# Fitting a minibinder to a TPR repeat protein

How can a helix grip a surface that mixes charged groups, polar amides and greasy side chains? Each charge or amide it covers must give up water and find a new partner, and each nonpolar patch calls for a matching shape. That is the problem posed by this site on a TPR repeat protein from Moraxellaceae.

The target sequence is: MTFPNTSIIRKSTIFLAAAMLSFSAMAADFDQTQRLANQGDVDSQFNLGLMYSQGEGVRQDYSKARQWYEKAANQGSAEAQANLGYIYQYGEGVRQDYAKAREWYTKSANQGIAEAQFNLGVMYSQGEGVRQNRAIAKEWFGKACDNGDQGGCDNYRMLNQR

The starting minibinder, 74 residues long, is: MTDEEVIAEHQAEVAEKEAQMKEIREQIAEVENSPGAGTPEGYKEARRLKTALAKKSAQVFLLNEDIAERKARL

Folding the sequences together gives this model.
């Protein structure tokens, strides 16, 4: 075999083997996550929602993502509650619904999720799904800031300078 | 600073932020209409951009509320 043909064959064989191992590991990870989620494990329910939202290890499916997030959120997952807030705020695979977004963000924000606190502040500042209220927005931005959300810090400072 | 000086400063800041928001909206559309939209990388980028847009949108709204309030007392 000549040098160019031998080198290409060996590299192609190694690449195929690596791709097959990666696919196999990804399929096993999804199967294990799904099994645990079906058994009620809250972290696995949240992770399965993420996989469907992002198309990671499974074809992207916003409807299934939402259903798994709802299961996790109803078990108290603050991260799933925040993601449901996002889903309804932007209409990701559902009709946009600011009232539902606010309800989910409020649950998540009360558990200290900075992103949810920030987005709740945004909703109160602009009257999205709630009567506009700058005082409530300022409180939520302040909490988001305290929990490390820089957007919360910036908007709190802006409101506090008034 | 006087109310008039704050209003002028806020109006300039609003114009700058609105230009940035327009660029971000264009970037969101580009990501969401690309072949990579259904991948983890595409999803994460669109979400990052939407978060950045929400931050600026809230800031513009708050600046405009302050402008209106100050104008009302002039």
């Amino acid at each position: 075999m000549t040098f160019p043909n031998t080198s290409i064959i060996r590299k192609s064989t190694i690449f195929l083997a690596a791709a097959m191992l990666s696919f196999s590991a990804m399929a096993a990870d999804f199967d294990q996550t799904q099994r645990l989620a079906n058994q009620g494990d809250v972290d696995s329910q949240f992770n399965l929602g993420l996989m469907y939202s992002q198309g990671e290890g499974v074809r992207q499916d916003y409807s299934k993502a939402r259903q798994w997030y709802e299961k996790a959120a109803n078990q108290g997952s603050a991260e799933a509650q925040a993601n449901l807030g996002y889903i309804y705020q932007y209409g990701e695979g559902v009709r946009q619904d600011y009232a539902k977004a606010r309800e989910w963000y409020t649950k998540s924000a009360n558990q200290g999720i900075a992103e949810a606190q920030f987005n709740l502040g945004v909703m109160y500042s602009q009257g999205e799904g709630v009567r506009q209220n700058r005082a409530i927005a300022k409180e939520w931005f302040g909490k988001a800031c305290d929990n490390g959300d820089q957007g919360g810090c910036d908007n709190y400072r802006m409101l506090n300078q008034r | 600073m006087t109310d008039e000086e704050v209003i002028a400063e806020h109006q300039a800041e609003v114009a700058e932020k609105e230009a940035q928001m327009k660029e971000i909206r264009e970037q969101i559309a580009e990501v969401e209409n690309s072949p990579g939209a259904g991948t983890p990388e595409g999803y994460k980028e669109a979400r990052r951009l939407k978060t950045a847009l929400a931050k600026k949108s809230a800031q513009v709204f708050l600046l405009n509320e302050d402008i209106a309030e100050r104008k009302a007392r002039l």

All structures and outcomes here are computed, and none has been tested by experiment. Each design makes one mutation in the best design so far and is compared with it. The mutated residues all sit in the binder's second helix, and the partners they touch belong to the target.

## Contacts along the second helix

The binder's Arg47 hydrogen-bonds to Asn83, rests against Tyr86 and forms a salt bridge with Glu115. Is R47K likely to reinforce the interaction?

Result: No, it is predicted to undermine it. Lysine keeps the Tyr86 contact and the salt bridge but loses Asn83. Arginine's broad guanidinium group can probably serve two polar partners more easily than a single amine can. Arg47 stays.

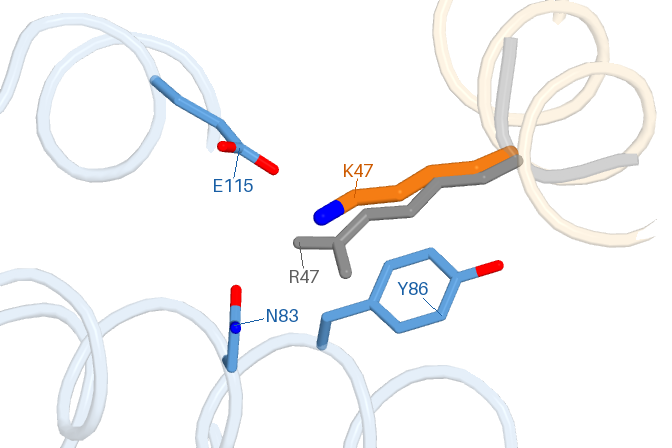
R47K beside the target's Asn83, Tyr86 and Glu115, with the old side chain gray, the new one orange and target residues blue. Each close-up shows one of several predicted models, with close polar atoms joined by dashes; the text goes by what most predictions agree on, which may be fewer bonds.

The binder's Phe61 lies against Ser125, Gln126 and Gln132. Is the F61V variant going to bind worse?

Result: No, about equally in the prediction. Valine only grazes those residues, and the binder's Leu62 loses Met158. A ring on this polar patch apparently contributes little. With no gain, Phe61 stays.

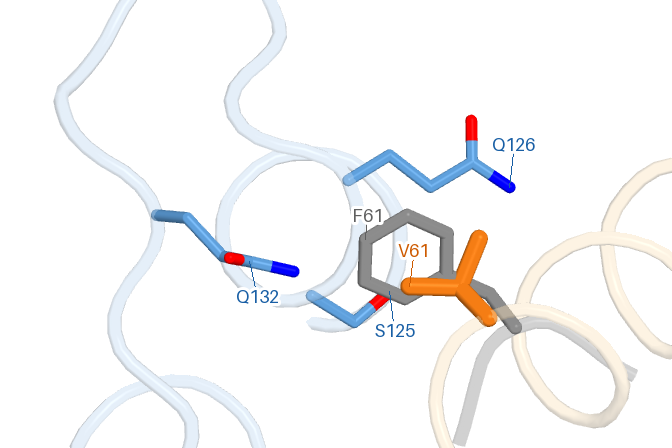
F61V with the target's Ser125, Gln126 and Gln132.

The binder's Pro40 nestles against Gln54 and the loop residues Gly55 and Glu56. True or false: P40L strengthens binding.

Result: False; predicted binding gets much weaker. The model cannot place this variant with confidence, so its contacts are unknown. Proline's compact ring may fit the loop in a way leucine cannot, and it is kept.

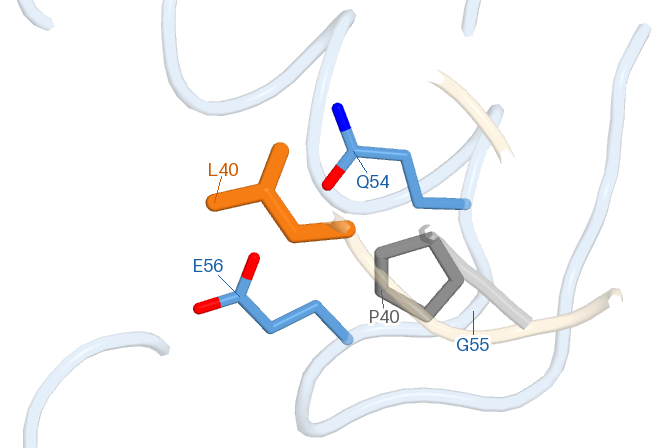
P40L with the target's Gln54, Gly55 and Glu56.

The binder's Ser57 hydrogen-bonds to Gln126. What does S57G do to binding?

Result: Neutral, as modelled. Glycine hardly reaches Gln126, so the bond seems dispensable, perhaps because water serves as well. Ser57 remains.

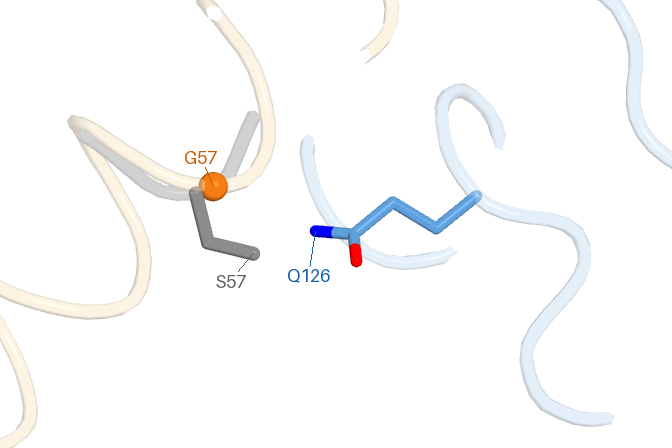
S57G with the target's Gln126.

The binder's Glu69 forms salt bridges with Arg134 and Arg162. Is reversing its charge with E69K likely to reinforce the interaction?

Result: No, the interaction is predicted to stay as it is. Lysine finds no lasting partner, and the binder's Leu62 again loses Met158. These salt bridges may be too exposed to be worth much. Glu69 stays.

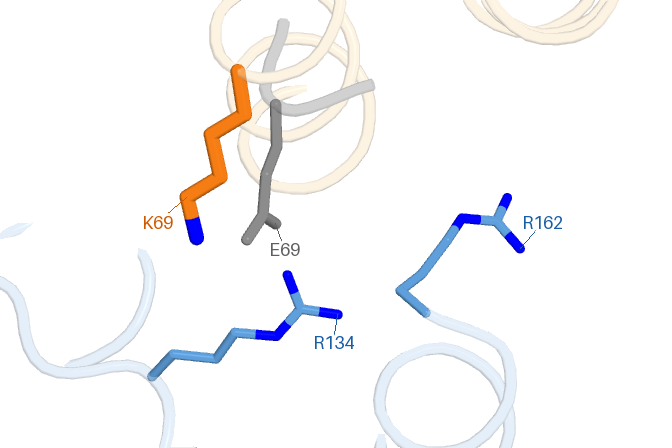
E69K with the target's Arg134 and Arg162.

## The target's loops and charged groups

Return to the binder's Pro40, against Gln54, Gly55 and Glu56. Will the P40R variant bind worse?

Result: Yes, far worse in the prediction. Arginine touches Gln54 and Glu56, adding a backbone hydrogen bond to the first and a salt bridge to the second, but loses Gly55. New polar bonds apparently cannot replace proline's fit or rigidity, so Pro40 stays.

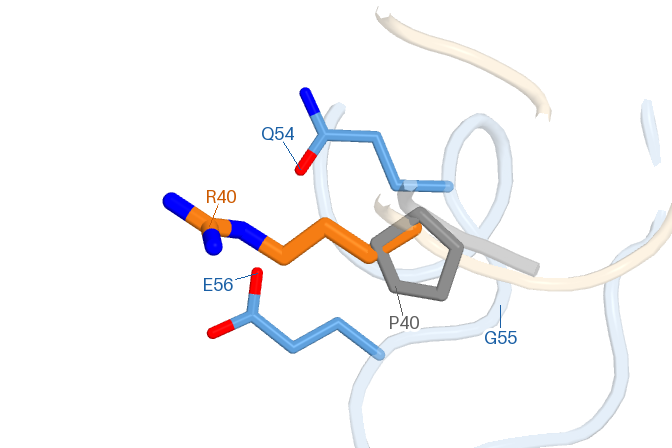
P40R with the target's Gln54, Gly55 and Glu56.

The binder's Lys55 leans on Phe118 and Asp154, forming a salt bridge with the latter. True or false: K55R strengthens binding.

Result: True, predicted binding improves, and Arg55 is carried forward. It keeps Phe118 and pairs with Asp149 instead. Elsewhere on the binder, Leu62 gains Asn155, Ser57 loses its hydrogen bond, and Gln59 loosens from Asn155 and Met158. The new pairing may seat the helix better, though such mixed changes leave the cause uncertain.

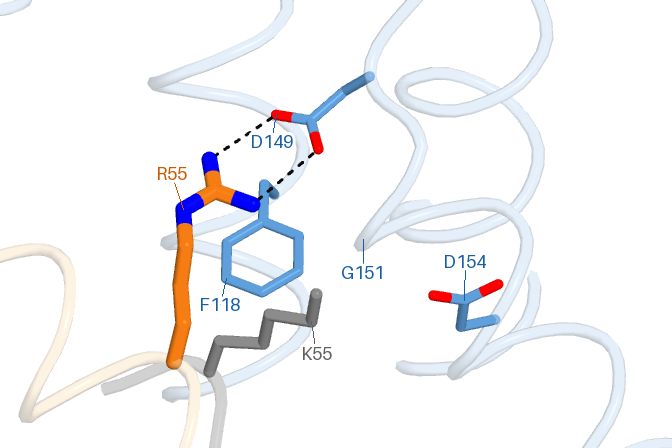
K55R with the target's Phe118, Asp149, Gly151 and Asp154.

The binder's Tyr43 fits against Ser53, Gln54, Tyr62 and Glu92, and hydrogen-bonds to Glu92. What is the effect of Y43Q on binding?

Result: Negative, and predicted to be large. Glutamine trades all of that for a hydrogen bond to Gln60. The binder's Pro40 also loses Gly55, although its Asp66 gains contact with Arg162. Tyrosine probably succeeds by offering both a broad ring and a well-placed hydroxyl, and it stays.

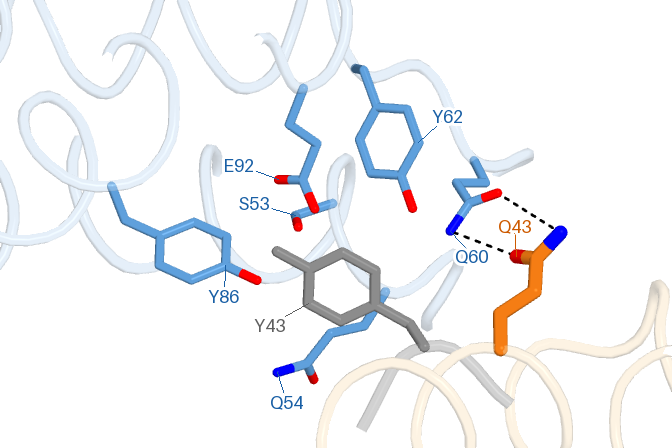
Y43Q with the target's Ser53, Gln54, Gln60, Tyr62, Tyr86 and Glu92.

The binder's Glu69 still pairs with Arg134 and Arg162. Is E69W likely to reinforce the interaction?

Result: No, the model leaves it much the same. Tryptophan lies against Arg162, while both salt bridges go, as does one between the binder's Glu65 and Arg162. This position seems tolerant of bulk as well as charge. Glu69 is kept.

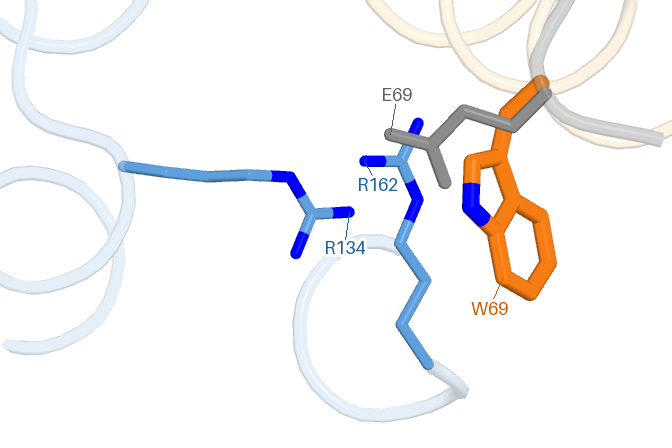
E69W with the target's Arg134 and Arg162.

Now put an aromatic ring where the binder's Pro40 meets Gln54, Gly55 and Glu56. Is P40Y going to bind worse?

Result: Yes, it is expected to bind far worse. Tyrosine touches only Gln54. Aliphatic, charged and aromatic replacements all fare badly, which points to proline's small size or backbone constraint. Pro40 remains.

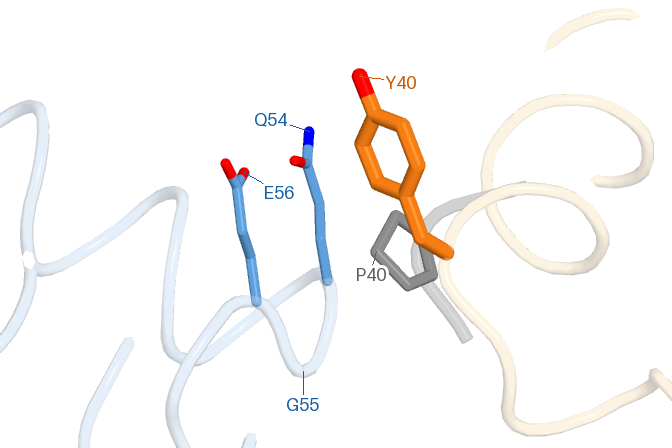
P40Y with the target's Gln54, Gly55 and Glu56.

## Around the target's Met158 and Val122

In the best design so far, the binder's Gln59 only brushes Asp154, Asn155 and Met158. True or false: Q59F strengthens binding.

Result: True, modelled binding improves, and Phe59 is carried forward. Its ring settles against Asp154 and Met158, and the binder's His10 and Asp66 now reach Met158 too. Methionine's flexible, nonpolar side chain probably suits a ring better than a loosely held amide.

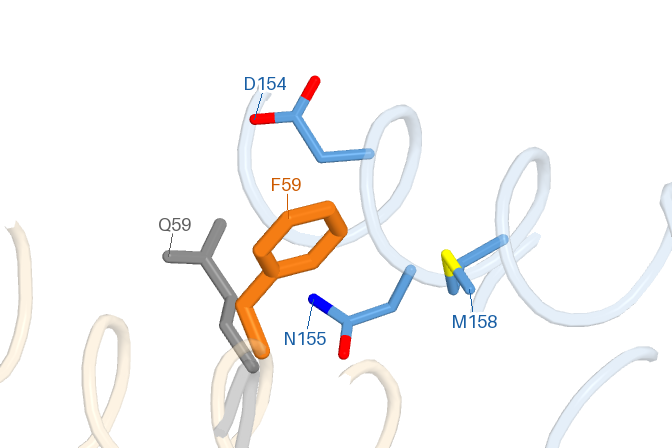
Q59F with the target's Asp154, Asn155 and Met158.

The binder's Ala58 sits against Val122. How does A58V affect binding?

Result: Negative, by prediction. Valine touches Phe118 as well as Val122, but the binder's His10 and Asp66 lose Met158. The branched side chain may nudge the helix out of place, and valine also favors helices less than alanine does. Ala58 stays.

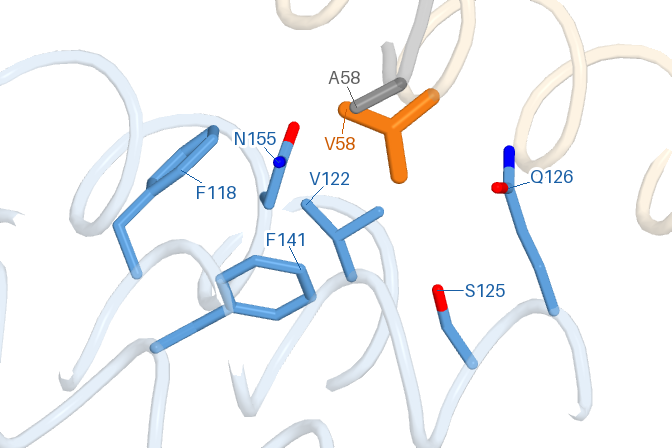
A58V with the target's Phe118, Val122, Ser125, Gln126, Phe141 and Asn155.

Consider again the binder's Glu69 and its salt bridges to Arg134 and Arg162. Is the shorter acid of E69D likely to reinforce the interaction?

Result: No, it is predicted to leave it as is. Aspartate keeps both bridges. Since keeping and losing them give similar outcomes, they probably matter little. Glu69 stays.

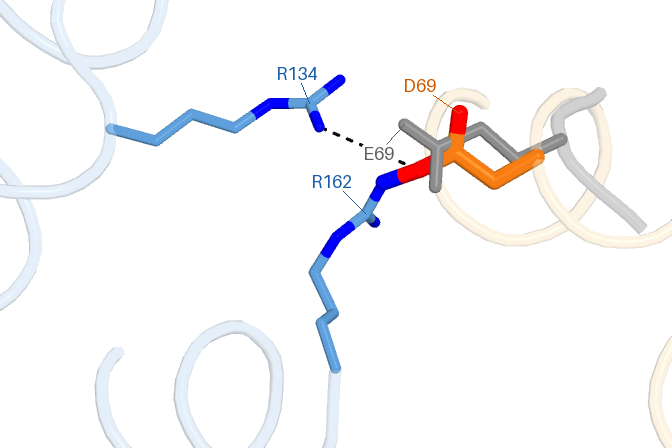
E69D with the target's Arg134 and Arg162.

The binder's Leu62 is tucked against Asn155, Met158 and Leu159. Will L62M bind worse?

Result: Yes, worse in the model. Methionine holds Met158 and Leu159 but loses Asn155. The binder's His10 also leaves Met158, and its Glu65 loses a hydrogen bond to Gln132. Branched leucine probably fills this spot better than a flexible chain, and it is kept.

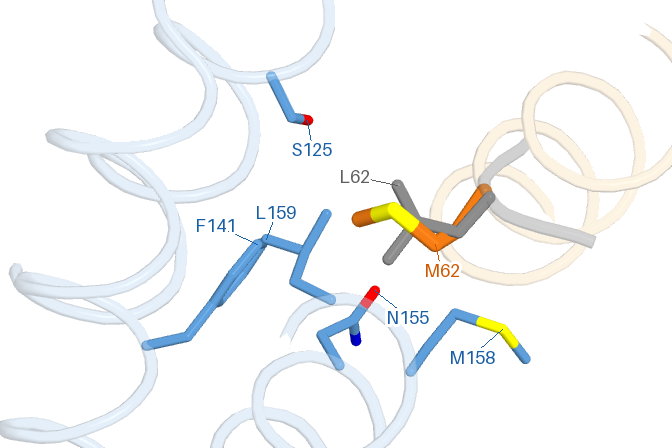
L62M with the target's Ser125, Phe141, Asn155, Met158 and Leu159.

The binder's Arg55 rests on Phe118 and pairs with Asp149. True or false: going back with R55K strengthens binding.

Result: False; predicted binding is essentially unchanged. Lysine now makes the same contacts, Asp149 included. On the binder, Arg47 gains a salt bridge with Glu115 and Ala58 loses Val122. With Phe59 present, either cation seems to serve, so the earlier gain may owe more to the pairing than to arginine itself. Arg55 stays.

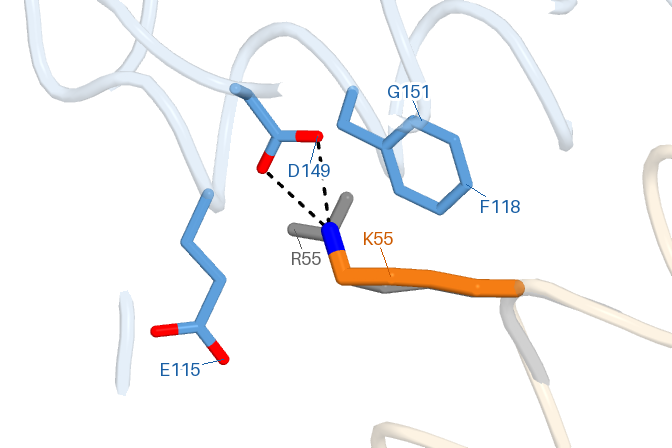
R55K with the target's Glu115, Phe118, Asp149 and Gly151.

The binder's Ala54 makes only glancing contact with Tyr90. What is the effect of A54Y on binding?

Result: Positive, as computed, and Tyr54 is carried forward. It lies against Gln89, Asn119 and Val122 and hydrogen-bonds to Glu128. The binder's Glu65 gains contact with Arg162 but loses its bond to Gln132, and its His10 leaves Met158. The ring probably fills space that alanine leaves empty, while the hydroxyl finds a partner.

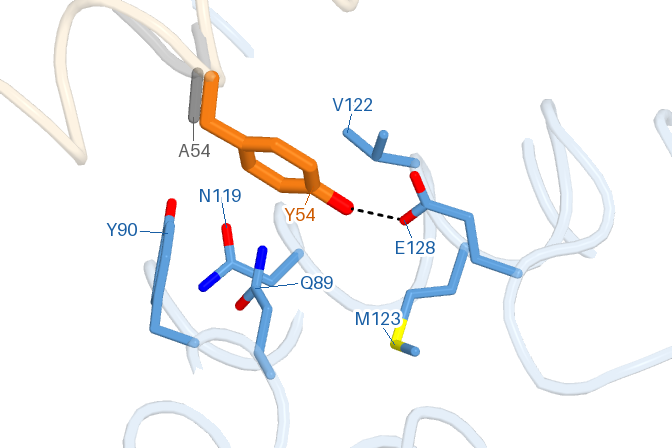
A54Y with the target's Gln89, Tyr90, Asn119, Val122, Met123 and Glu128.

## The whole interface

The best design overall carries A54Y, K55R and Q59F. It is predicted to bind far better than the start, and its interface is modelled with confidence.

Its sequence is: MTDEEVIAEHQAEVAEKEAQMKEIREQIAEVENSPGAGTPEGYKEARRLKTALYRKSAFVFLLNEDIAERKARL

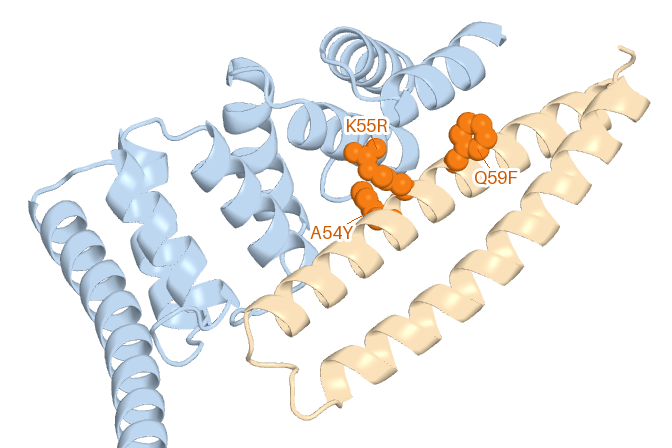
The final complex, with the target pale blue, the binder pale orange and side chains that differ from the start as orange spheres.

So what does this target want? At one end of the binder's helix, the predictions favor Pro40 against the target's Gln54 to Glu56, Tyr43 bonding to Glu92, and Arg47 reaching Asn83. Further along, they favor binder rings where there is room: Tyr54 reaching the target's Glu128, and Phe59 on its Met158. They also favor a cation at binder position 55 near the target's Asp149, a small Ala58 against Val122, and a branched Leu62 against Asn155, Met158 and Leu159.

Binder positions 57, 61 and 69 tolerate the mutations tried. The predictions argue most strongly against bulk in place of Pro40 or losing Tyr43, and also against lysine at 47, valine at 58 and methionine at 62. In these models, an extra contact is no assurance of stronger binding, and the fit of the side chain appears to matter more.